An antibody Fv against a Halobacillus heavy-metal-associated domain

How does an antibody grip a surface where small nonpolar patches lie right beside charged side chains? It has to cover the patches without stranding a charge away from water or setting it against its own kind. That is the problem posed by the helices and neighbouring loops of our target, a heavy-metal-associated domain-containing protein from an unclassified Halobacillus. The structures and the changes in binding all come from computation, and none has been checked by measurement.

Target sequence: MKEMTLKVKEITGPSDKDIITDNLAAVWGVRSTKVNAPLGEVTISYNEEAASRVDIEQAVKNAGFTLI

Starting Fv: VH: EVKLVESGGGLVQPGGSLRLSCATSGFTFGDYHMAWVRQPPGKALEWLAFIWSKLSDGTTDYSASVKGRFTISRDNSQSILYLQMNTLRAEDSATYYCARWPSFRYPDSYWGQGTLVTVSA VL: QVLMTQTPLSLPVSLGDQASISCRSSQSLLTSKGFNALEWYLQKPGQSPKLLIYKASNRASGVPDRFSGSGSGTDFTLKISRVEAEDLGVYYCFQMEYYPPTFGGGTKLEIK

Numbering runs sequentially along each chain. Binder residues carry VH or VL, and all others belong to the target.

We begin with VH Trp52Asp, in CDR-H2, where the tryptophan lies against Pro14, Lys17 and Asp18. If the binder takes this swap, it is predicted to bind less strongly, so the starting Fv remains the running best. The variant cannot be placed reliably on the target. Presumably aspartate gives up the ring's broad surface while bringing a negative charge near Asp18.

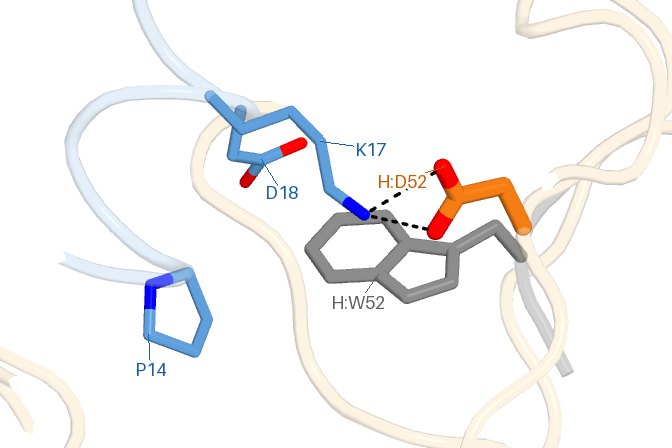
VH Trp52Asp beside Pro14, Lys17 and Asp18, with the old side chain gray, the new one orange and target residues blue. In every panel, a dashed line is a polar contact in that particular model; the description keeps to bonds found in a majority of the models.

VL Tyr99Lys replaces a CDR-L3 ring that rests on Thr12, Gly13 and Pro14. Basically, it pushes predicted binding downward and is dropped. No dependable complex emerges, but a flexible, charged chain is probably a poor substitute for a flat ring along this stretch.

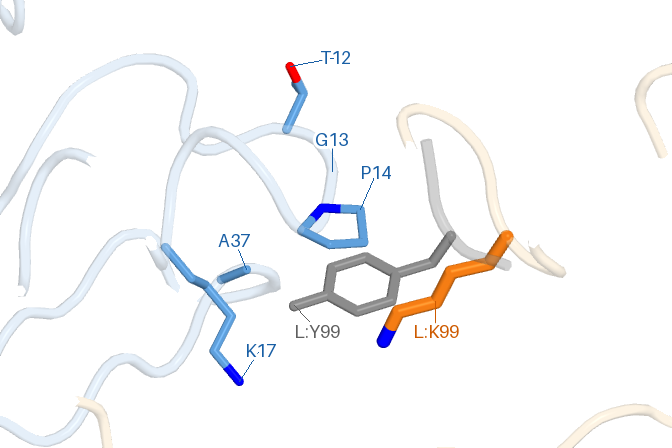
VL Tyr99Lys with Thr12, Gly13, Pro14, Lys17 and Ala37.

VH Phe104Leu sits in CDR-H3, where phenylalanine contacts Ile19 and Asp22 and its backbone hydrogen-bonds to Asp18. Computed against the running best, the outcome is strongly positive for binding, and the swap is carried forward. Leucine keeps those contacts and also packs against Asp18. Elsewhere, VH Ser56 gains a hydrogen bond to Thr21, VH Thr59 meets Lys34 and VL Thr31 meets Ile19, while VH Arg105 loses its packing on Asp22 and VL Glu97 a hydrogen bond to Thr12. The smaller, branched side chain seems to let the Fv settle better against the helix.

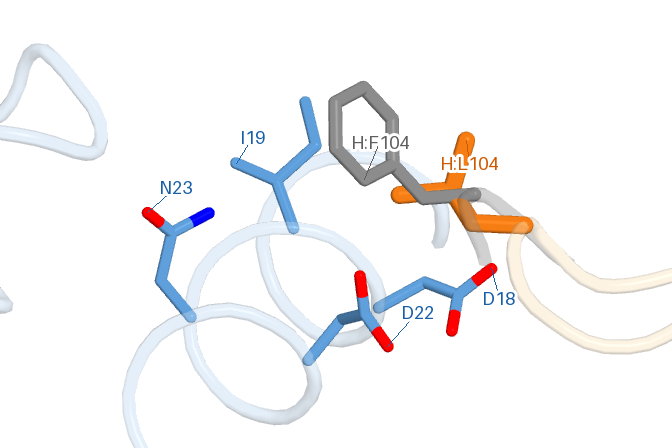
VH Phe104Leu with Asp18, Ile19, Asp22 and Asn23.

VL Pro101Trp changes a CDR-L3 proline that touches Pro14. Where this swap is made, modelled affinity falls steeply, and the proline stays. The binding geometry becomes uncertain. Tryptophan may be too bulky here, and the loop may also need proline's rigidity.

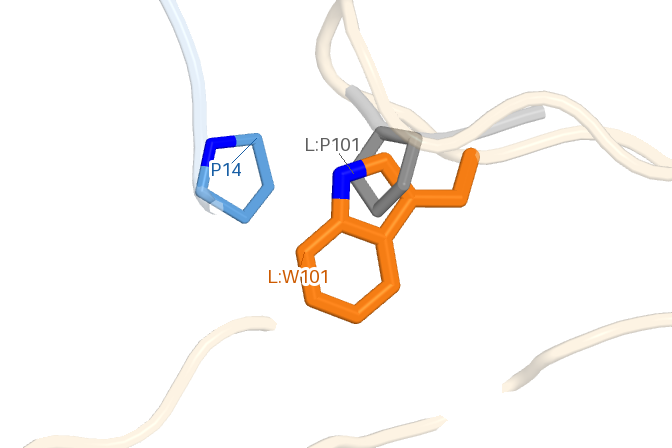
VL Pro101Trp with Pro14.

VL Tyr99Arg acts on a tyrosine that now covers Thr12, Gly13, Pro14 and Ala37, with a main-chain hydrogen bond to Thr12. If the binder is edited this way, it is expected to bind far less strongly, so the swap is discarded. There is no trustworthy arrangement to inspect. As with lysine, the likely costs are the lost ring and a positive charge not far from Lys17.

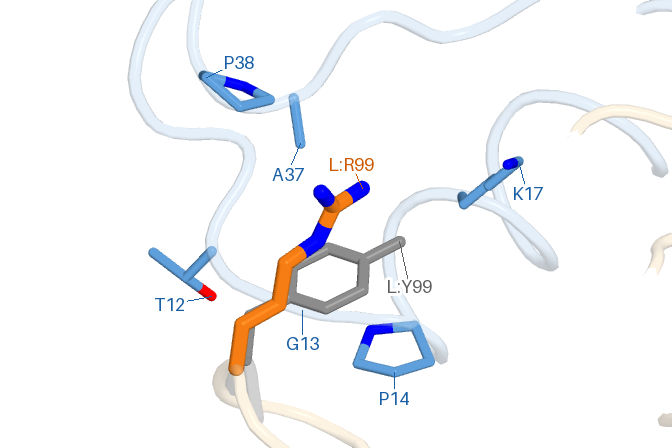
VL Tyr99Arg, laid onto the earlier design's pose, with Thr12, Gly13, Pro14, Lys17, Ala37 and Pro38.

The next design is VH Ser56Gly+Ser103Arg+Leu104Pro. VH Ser56 hydrogen-bonds to Thr21, VH Ser103 only grazes Asp18, and VH Leu104 holds Asp18, Ile19 and Asp22. The combination drives predicted binding sharply downward and is set aside. The complex is poorly defined, and no single swap can be blamed. Still, glycine removes a bonding hydroxyl, and proline lacks the backbone NH that probably bonds to Asp18.

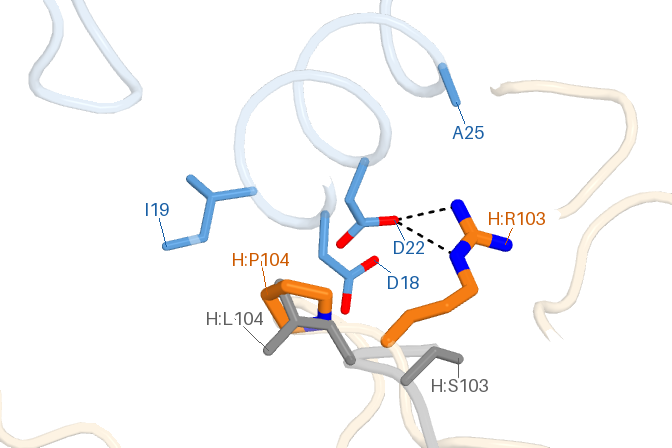
VH Ser103Arg+Leu104Pro with Asp18, Ile19, Asp22 and Ala25.

VL Ser32Tyr, in CDR-L1, replaces a serine that hydrogen-bonds to the Ala63 backbone and touches Gly64 and Phe65. Against the running best, the computed outcome is essentially flat, and serine is retained. Tyrosine still meets Gly64 and Phe65, but the hydrogen bond goes, as does the packing of VL Lys33 on Ala63. The ring's larger surface may just offset those losses.

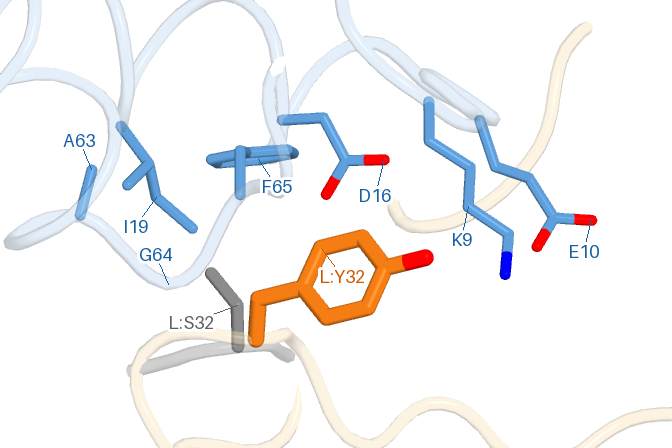
VL Ser32Tyr with nearby residues including Ala63, Gly64 and Phe65.

VL Glu97Arg concerns a CDR-L3 glutamate whose backbone bonds to Thr12 and Gly13 and whose charge lies near Asp16. With this swap, predicted affinity climbs a long way, giving a new running best. Arginine hydrogen-bonds to Thr12 and forms a salt bridge with Asp16. Turning repulsion into attraction is the likely reason, and it apparently outweighs losing the Gly13 bond, the bond from VH His33 to Asp18 and the contact of VL Ser32 with Phe65.

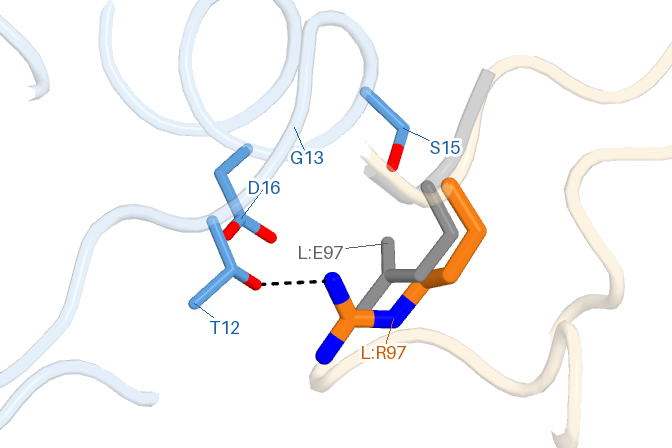
VL Glu97Arg with Thr12, Gly13, Ser15 and Asp16.

Next door, VL Met96Ser shortens a residue that touches Pro14 and bonds to Ser15 through its backbone. If edited this way, the binder is predicted to bind about as strongly, and the running best stands. Serine keeps the same contacts, and VH Leu55 picks up Thr21. The position seems to work mainly through its main chain.

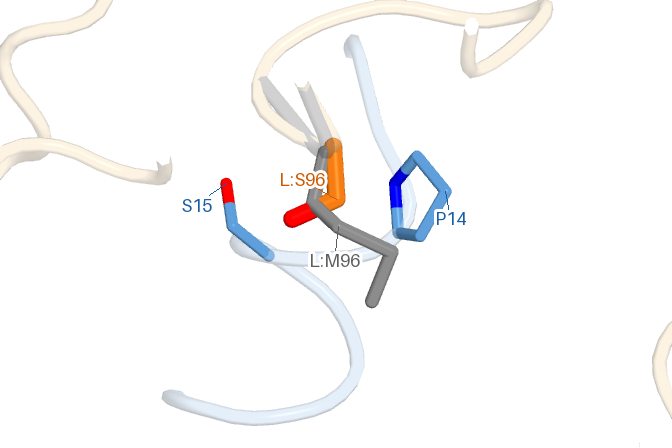
VL Met96Ser with Pro14 and Ser15.

VH Trp52Gln takes us back to the ring over Pro14, Lys17 and Asp18. Basically, the swap lowers modelled binding and is not kept. Glutamine reaches only Lys17, and VH Ser56 loses its bond to Thr21. Since a neutral replacement suffers as well as aspartate, the missing ring surface is the likely common cause.

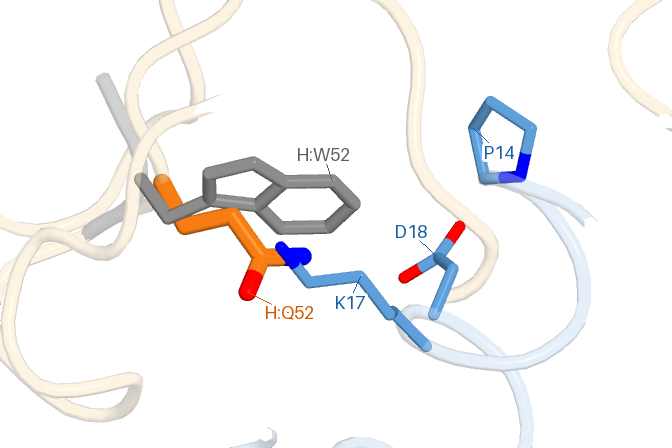
VH Trp52Gln with Pro14, Lys17 and Asp18.

VL Phe35Tyr adds a hydroxyl to a CDR-L1 ring lying on Ile19. Computed against the running best, the outcome is negative for binding, so phenylalanine stays. Tyrosine still lies on Ile19, and the contacts do not explain the loss. Perhaps the hydroxyl sheds water without finding a partner.

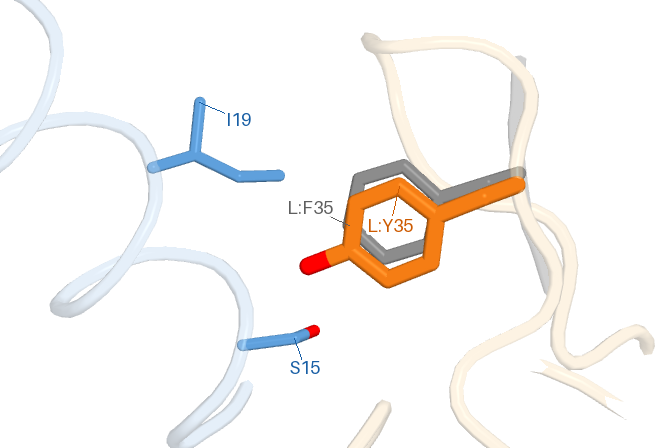
VL Phe35Tyr with Ser15 and Ile19.

VH Leu55Arg alters a CDR-H2 leucine that touches Ala25 and pairs its backbone with that of Thr33, on a strand. Where it is made, expected affinity is roughly preserved, and the running best is unchanged. Arginine maintains both contacts, though the bond from VH Ser56 to Thr21 disappears. Its aliphatic stem can plausibly stand in for leucine.

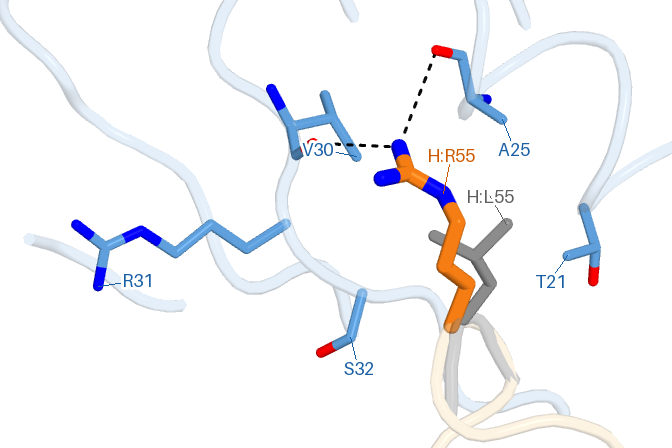
VH Leu55Arg with Thr21, Ala25, Val30, Arg31 and Ser32.

Another design combines VH His33Lys+Gly58Tyr with VL Met96Ser. The CDR-H1 histidine now just brushes Asp18, the CDR-H2 glycine has no lasting target contact, and the methionine engages Pro14 and Ser15. If the binder takes all three, it is predicted to bind more strongly, and this becomes the running best. The contacts are essentially unchanged and offer no explanation. VL Met96Ser alone is neutral, which points to the VH swaps or the combination. Lysine might attract Asp18 from a distance, but nothing isolates that effect.

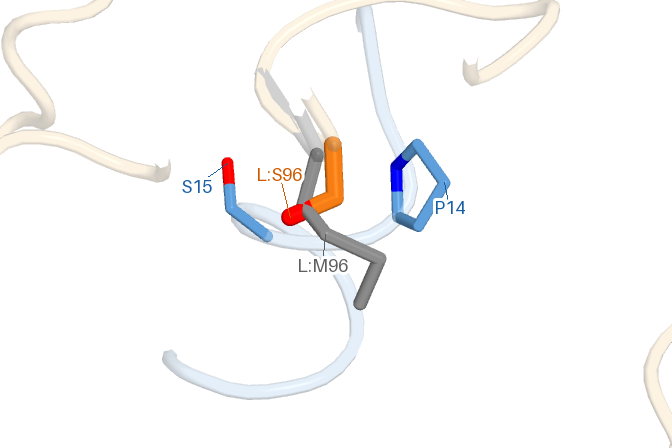
VL Met96Ser with Pro14 and Ser15.

VL Ser32Thr adds a methyl group to the serine that bonds to the Ala63 backbone and touches Gly64. It leaves predicted binding basically where it is and is not adopted. Threonine keeps both contacts and reaches Phe65. Taken with the tyrosine result, this suggests a tolerant edge of the interface.

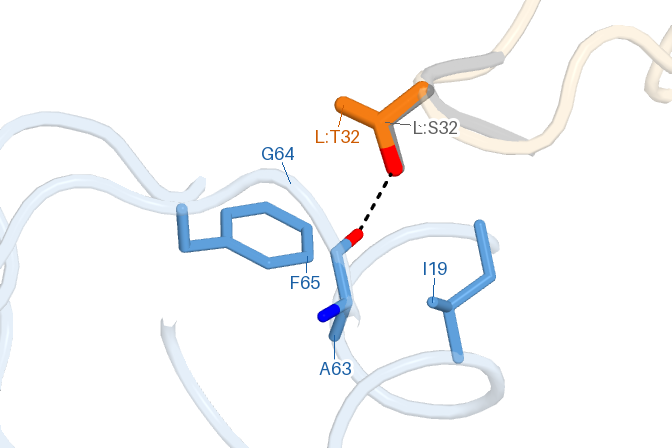
VL Ser32Thr with Ile19, Ala63, Gly64 and Phe65.

VH Leu55Ser comes together with VL Lys33Trp+Tyr99Asn. The leucine contacts Ala25 and Thr33, and the tyrosine spans Thr12 to Pro14 and Ala37. The lysine packs on Ile19 and Ala63 and hydrogen-bonds to Asn23 and the Asn62 backbone. The computed outcome is negative for binding, and the running best stands. Serine and asparagine keep only their main-chain bonds, while tryptophan packs on Ile19, Asn23 and Ala63 without lysine's hydrogen bonds. VL Ser96 loses its contact with Pro14, and VL Arg97 trades its Asp16 salt bridge and Thr12 bond for backbone bonds to Thr12 and Gly13. Any of these losses could contribute.

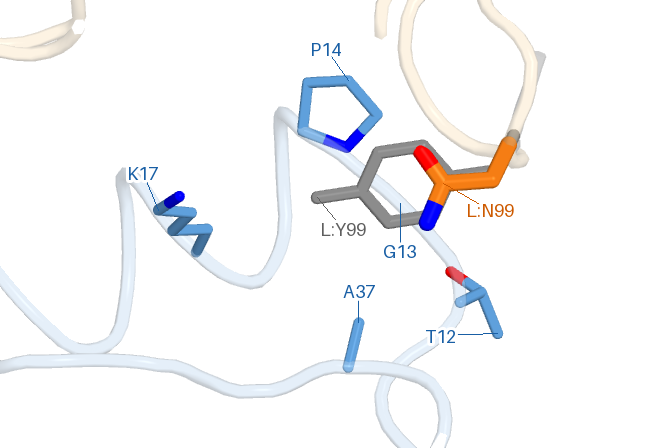
VL Tyr99Asn with Thr12, Gly13, Pro14, Lys17 and Ala37.

The best design overall carries VH His33Lys+Gly58Tyr+Phe104Leu and VL Met96Ser+Glu97Arg. It is predicted to bind far more strongly than the starting Fv, with a confidently modelled interface.

Its sequence: VH: EVKLVESGGGLVQPGGSLRLSCATSGFTFGDYKMAWVRQPPGKALEWLAFIWSKLSDYTTDYSASVKGRFTISRDNSQSILYLQMNTLRAEDSATYYCARWPSLRYPDSYWGQGTLVTVSA VL: QVLMTQTPLSLPVSLGDQASISCRSSQSLLTSKGFNALEWYLQKPGQSPKLLIYKASNRASGVPDRFSGSGSGTDFTLKISRVEAEDLGVYYCFQSRYYPPTFGGGTKLEIK

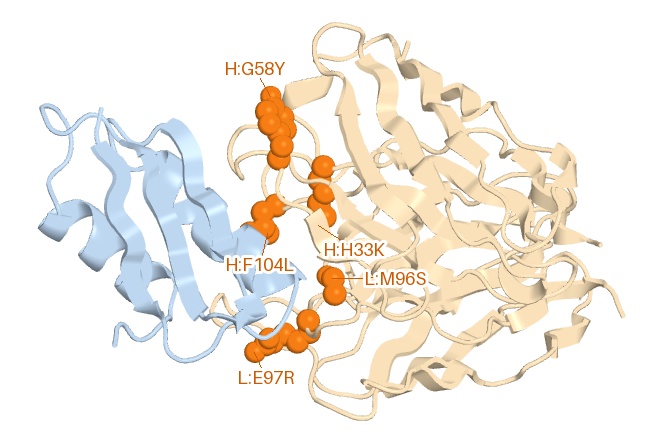
The whole final complex, with the target pale blue, the binder pale orange and side chains that differ from the start as orange spheres.

For this target, the predictions favor nonpolar cover around Pro14 and Ile19. That means rings at VH Trp52 and VL Tyr99, the compact VL Pro101, leucine over phenylalanine at VH 104, and phenylalanine over tyrosine at VL 35. They also favor complementary charge, above all VL Arg97 facing Asp16. The final model adds salt bridges from VH Arg105 to Asp22 and VH Asp61 to Lys17, though neither is tested by a swap.

Backbone bonds to Thr12, Ser15, Asp18 and Thr33 look worth preserving, while VL 32, VL 96 and VH 55 tolerate the single swaps tried. The predictions argue against an acid beside Asp16, bulk at VL 101, and polar or charged replacements for the rings over Pro14.